# Side-chain replacements in a minibinder against a death-on-curing toxin

The target is a bacterial death-on-curing family toxin from a type II toxin-antitoxin system, possibly a single domain of it.

Target sequence: MLEIANILTIHERLIHEFGGTLGLRDNELLESAISRPFQTFDSKDLYPTIEEKASAIIESIVTNHPFIDGNKRTGYTLFRLLLLSGGKDIDCSQKEKYKFVISIAERRLDYEEILKWTRGKITPAS

Starting minibinder, 87 residues: MSPETQEAVDKAVKFVKRNAKKKGIGDDFTEVLIGQIMVIAKFAGAKALKALLKDLEKAEKKKGEALSYKDLAKVINKYSKPFLHLT

Modelled complex:
Amino acid sequence: MLEIANILTIHERLIHEFGGTLGLRDNELLESAISRPFQTFDSKDLYPTIEEKASAIIESIVTNHPFIDGNKRTGYTLFRLLLLSGGKDIDCSQKEKYKFVISIAERRLDYEEILKWTRGKITPAS
Amino acid sequence: MSPETQEAVDKAVKFVKRNAKKKGIGDDFTEVLIGQIMVIAKFAGAKALKALLKDLEKAEKKKGEALSYKDLAKVINKYSKPFLHLT
Repeated sequence: MLEIANILTIHERLIHEFGGTLGLRDNELLESAISRPFQTFDSKDLYPTIEEKASAIIESIVTNHPFIDGNKRTGYTLFRLLLLSGGKDIDCSQKEKYKFVISIAERRLDYEEILKWTRGKITPAS
Repeated sequence: MSPETQEAVDKAVKFVKRNAKKKGIGDDFTEVLIGQIMVIAKFAGAKALKALLKDLEKAEKKKGEALSYKDLAKVINKYSKPFLHLT
């Protein structure tokens, strides 16, 4: 699921359906964002839970802008897909989601604050 | 992606967008469902997407109105879950 080619296919379709300029601005930033959830230190996962992995990937994509456009929508989509891979989903209003993603983009939420929001909204996937 | 698979994707996406518009589902939630469709297309192909579309149409007919986000997600999750692996 988290391979560059698959993510580019998702990004391309989302741009096609909802607008924006298609394109990868910085491939190394994308590679870094998808690697981050699986990083280890001293042989231990830095992001052991799916919530932690999802929070890491949305922070990286939304703040570092690997794409020309659609970093927010692609970042949120990957966040949700990663949670779904762990049998989890997010229960929030559309307004709450918008505020969350904008707060990340404006760097008003750090990683721990993103994780706290995620844990407060998590629910079993349907 | 084969022309058959691409056509199946287009039909599934159109179904999801139509229901989203009727139910007021925001673009951001719709985008997640489309992401799942793309995963199904990649790993399961046209046959699975056609089966998904038939199940979506059946659910809509049974409900008698447009499907909510939860309705759409329940059906789509059945097809995407086997392929949402981290490696």

The site is mostly helical, mixing the target's hydrophobic I10, L14, F18 and L84 with its charged R13, E17, R73, R80 and K97. The binder meets it mainly through helix 2. All structures and changes in binding here are predicted, not measured. Each design makes one replacement in the incumbent, the best binder so far.

## K to E at position 42

Q: What does reversing this charge in binder helix 2 do?

A: Predicted affinity holds steady. K42 rests against target N6, while E42 hydrogen-bonds to target N6 and T9. The new bonds may only repay the cost of displacing water. K42 stays.

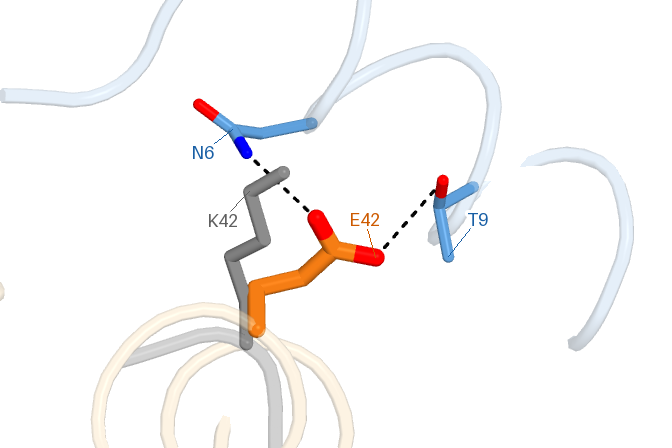
K to E at position 42, with the old side chain gray, the new one orange, and target N6 and T9 blue. Only one of the repeated predictions is pictured each time, with dashes for its possible hydrogen bonds; the text follows the consensus of the predictions, so the two can differ.

## V to L at position 39

Q: How does a longer aliphatic side chain fare in helix 2?

A: The design ties in silico and is set aside. V39 only grazes target M1, I10 and L81. L39 sits against M1 and I10, but binder F43 loses M1 and binder M38 loses I10, suggesting an even trade.

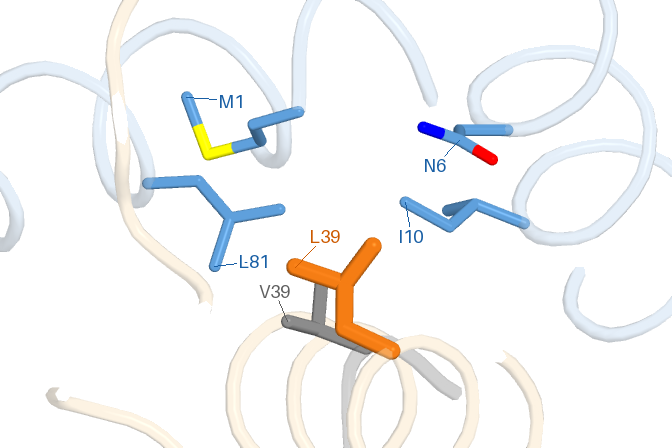
V to L at position 39, with target M1, N6, I10 and L81.

## H to E at position 85

Q: What follows from placing an acid in the binder's C-terminal loop?

A: Predicted affinity falls, so H85 stays. Both residues merely brush target M1. Contacts shift elsewhere, with binder E31 trading target L14 for a salt bridge to K97, but they do not clearly explain the loss.

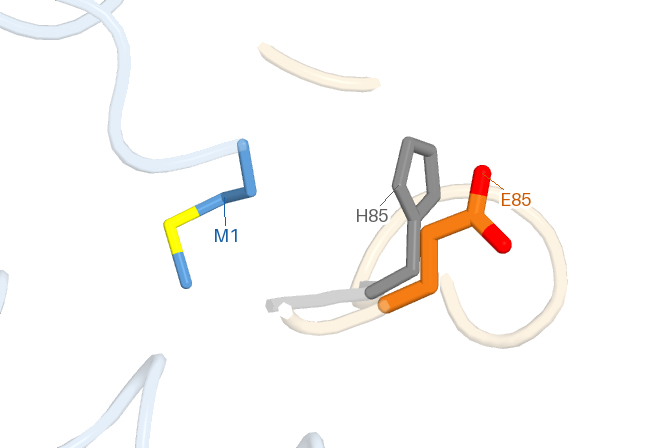
H to E at position 85, with target M1.

## L to I at position 84

Q: Does side-chain branching matter in the same loop?

A: The design comes out behind in the prediction. Binder L84 lies against target M1, L84 and S85, and isoleucine exchanges M1 for L81. Binder F43 also loses target M1. Branching nearer the backbone may fit this spot less well, and leucine is kept.

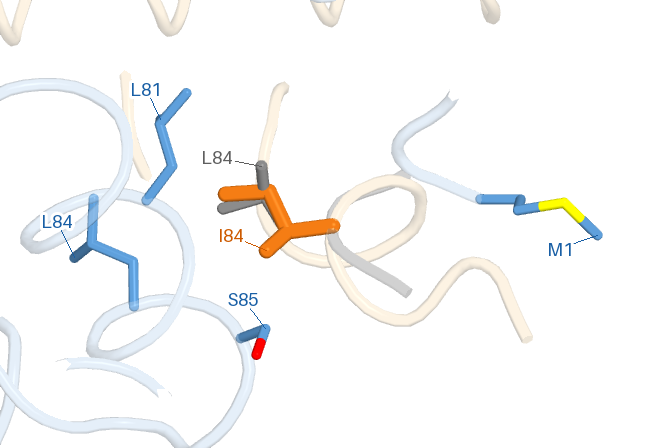
L to I at binder position 84, with target M1, L81, L84 and S85.

## K to L at position 70

Q: What happens when a charge in helix 4 gives way to a hydrophobic group?

A: The prediction is about level, and the incumbent stands. Either residue only skims target S126, so leucine probably finds little surface to bury.

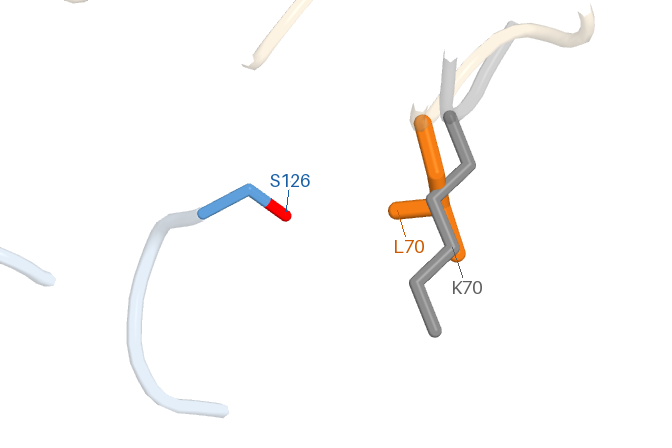
K to L at position 70, with target S126.

## D to T at position 27

Q: How does a neutral residue compare with an acid early in helix 2?

A: They perform alike in silico. Each leans on target F18, a contact that apparently needs no charge. D27 remains.

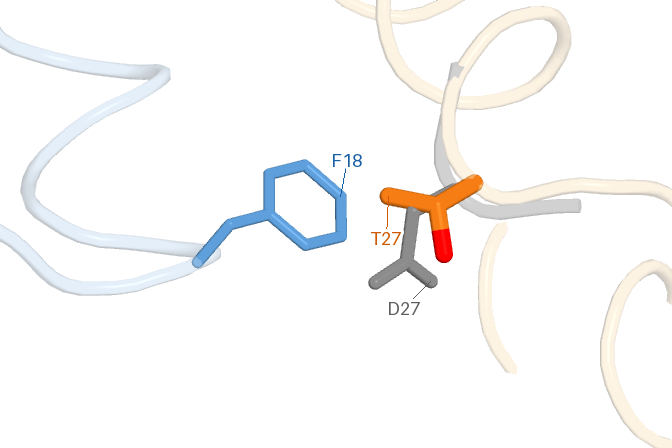
D to T at position 27, with target F18.

## M to W at position 38

Q: What does a large aromatic ring do here in helix 2?

A: The modelled interface deteriorates sharply. M38 lies on target I10 and R13, whereas W38 meets T9 and R13. Binder I34 also loses target L14, and F43 loses target M1. The rigid ring probably cannot settle where flexible methionine does, disturbing nearby packing. M38 is retained.

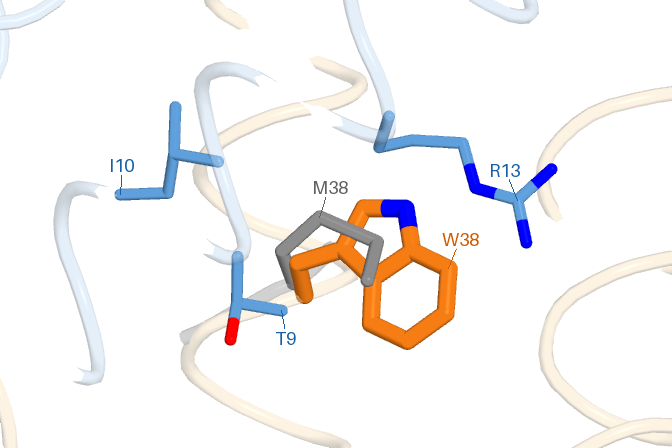
M to W at position 38, with target T9, I10 and R13.

## K to E at position 47

Q: What comes of a charge reversal in helix 3?

A: Predicted affinity is essentially unchanged, consistent with neither residue making lasting contact with the target. The incumbent keeps K47.

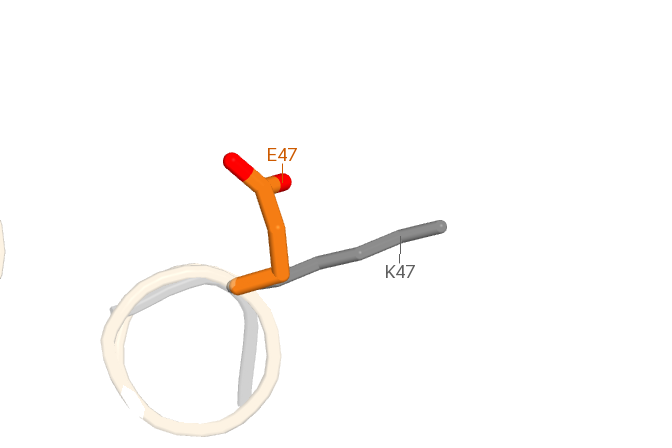
K to E at position 47, with no target residue near enough to draw.

## E to L at position 31

Q: How does leucine fare in place of this helix 2 acid?

A: It draws level in the prediction and is not adopted. Both residues touch target L14, F18 and R73, but leucine gives up the salt bridge to R73, and binder V32 loses target Y76. A better match to the hydrophobic neighbours may offset those losses.

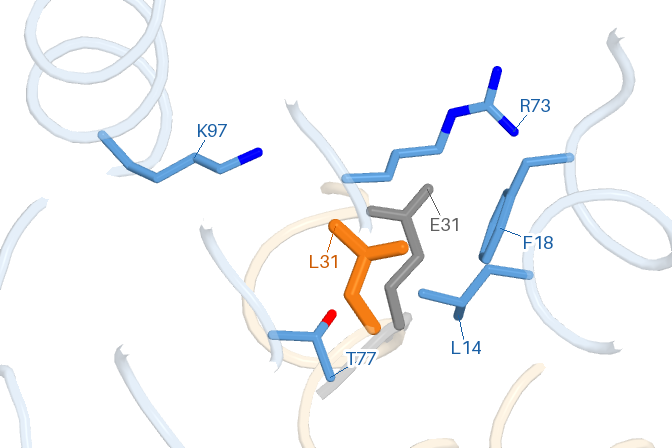
E to L at position 31, with target L14, F18, R73, T77 and K97.

## T to L at position 87

Q: What is the effect of leucine at the binder's C-terminus?

A: Predicted affinity rises, and this design becomes the incumbent. T87 has no stable partner on the target. L87 nestles against target L2, I7 and L81, while its backbone hydrogen-bonds to target N6 and the backbone of E3. Burying leucine plausibly anchors the tail and positions those bonds. Elsewhere, binder F29 gains target Y76, while F43 and L86 shed some contacts.

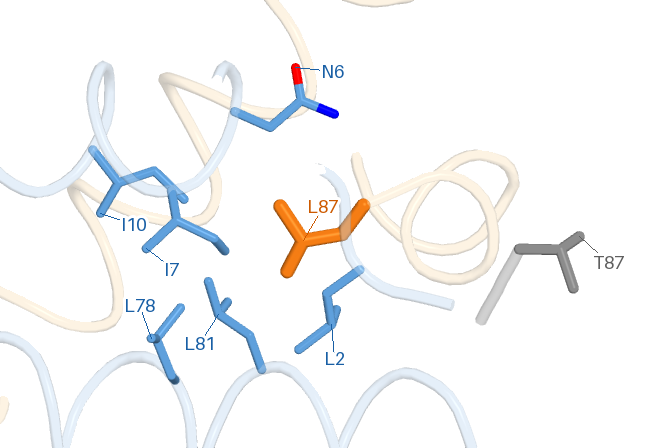
T to L at position 87, with the old binder overlaid on the new pose beside target L2, N6, I7, I10, L78 and L81.

## D to P at position 10

Q: With L87 in place, what does proline do in helix 1?

A: The design matches the incumbent in silico. Binder D10's salt bridge to target R13 disappears, and proline forms no steady contact instead, suggesting that the bridge contributes little. D10 stays.

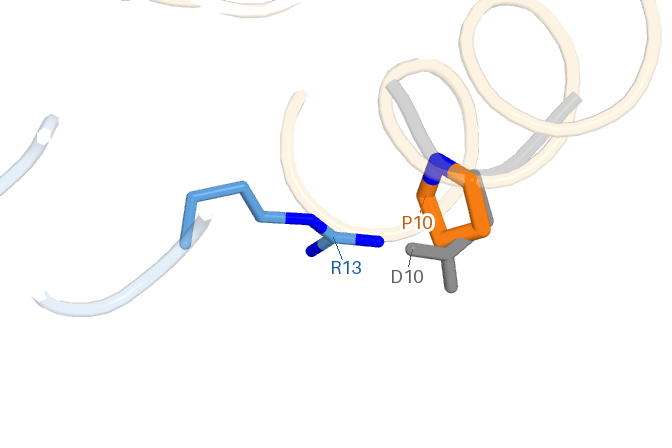
D to P at position 10, with target R13.

## V to Y at position 39

Q: How does tyrosine fare at this helix 2 position?

A: It underperforms by a wide margin in silico, so V39 stays. Valine scarcely reaches target I10, whereas tyrosine presses on I10 and N6 and hydrogen-bonds to N6. Among other shifts, binder G24 loses its backbone bond to target Q94, and F29 loses target K97. Since leucine is tolerated here, the larger ring may be pushing the binder out of position.

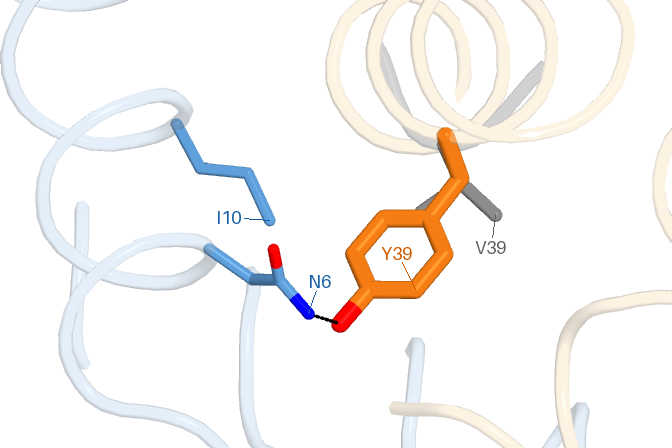
V to Y at position 39, with target N6 and I10.

## E to A at position 31

Q: What happens when this helix 2 side chain shrinks to a methyl group?

A: The modelled interface improves, and A31 joins L87 in the incumbent. Alanine still touches target L14 and R73 but gives up F18 and the salt bridge. Binder D28 now pairs with target R73 and I34 reaches target E17, although binder K17 loses target F18. Because leucine only ties at this position, small size probably matters more than removing the charge, perhaps letting the helix sit closer.

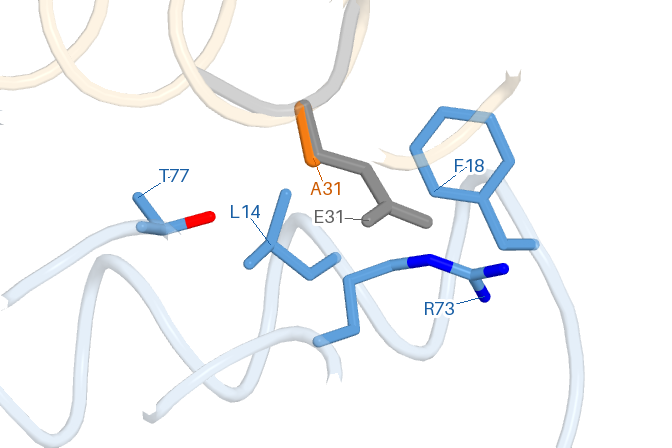
E to A at position 31, with target L14, F18, R73 and T77.

## D to E at position 10

Q: What does lengthening this helix 1 acid do?

A: Predicted affinity hardly moves, and D10 remains. Both acids form a salt bridge with target R13. Glutamate also comes near the negative charge of target E17, which may cancel any benefit of its reach.

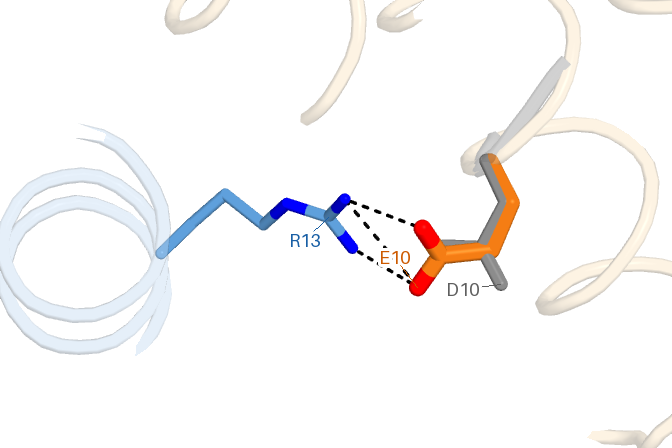
D to E at position 10, with target R13.

## I to Q at position 25

Q: How does a polar residue fare in the loop before helix 2?

A: It comes out even in the prediction and is not carried forward. Both side chains make only glancing contact with target Q94. Added packing between binder D28 and target R73 brings no evident advantage.

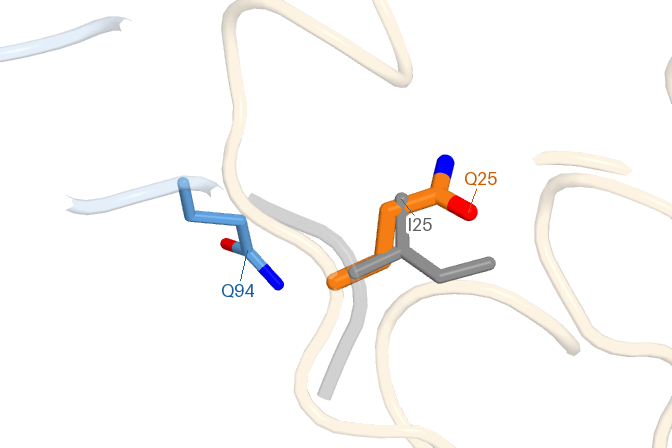
I to Q at position 25, with target Q94.

## I to V at position 34

Q: What follows from trimming one carbon off this helix 2 residue?

A: The modelled interface is about as good, and I34 stays. Valine keeps target L14 and F18 but loses E17, while binder A31 gains target F18. Covering the hydrophobic pair seems to be enough.

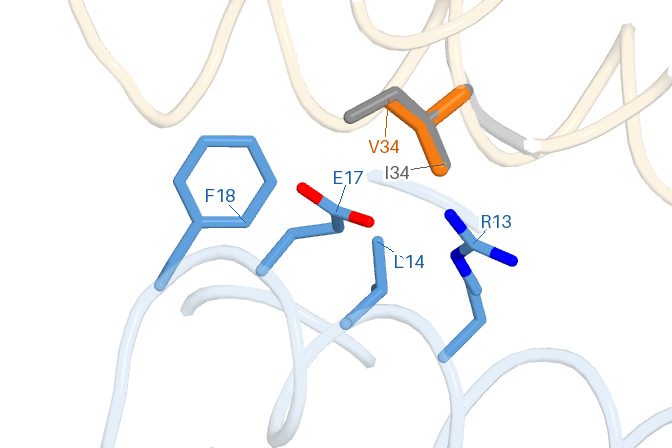
I to V at position 34, with target R13, L14, E17 and F18.

## The resulting binder

The best design carries T to L at position 87 and E to A at position 31, and comes out far ahead of the start in the prediction.

Final sequence: MSPETQEAVDKAVKFVKRNAKKKGIGDDFTAVLIGQIMVIAKFAGAKALKALLKDLEKAEKKKGEALSYKDLAKVINKYSKPFLHLL

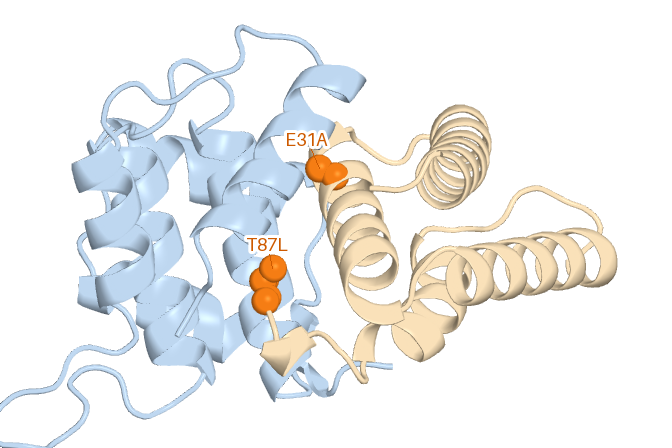
The whole final complex, with the target pale blue, the binder pale orange, and the replaced side chains A31 and L87 as orange spheres.

## What this target wants from a binder

The predictions favor a hydrophobic residue such as leucine at binder position 87, against target L2, I7 and L81, and a small one at position 31, facing target L14 and R73. They also prefer flexible methionine to tryptophan at 38, leucine to isoleucine at 84, and histidine to glutamate at 85. Modest aliphatic side chains suit positions 34 and 39.

In the model, binder F29 and V32 cover target Y76. Salt bridges join binder D28 to target R73 and K97, and binder K17 to target E17, though none of these binder positions is varied here. Positions 10, 25, 27, 42, 47 and 70 tolerate the replacements tried.

Above all, the predictions argue against large aromatic rings at binder positions 38 and 39, even when they make new local contacts.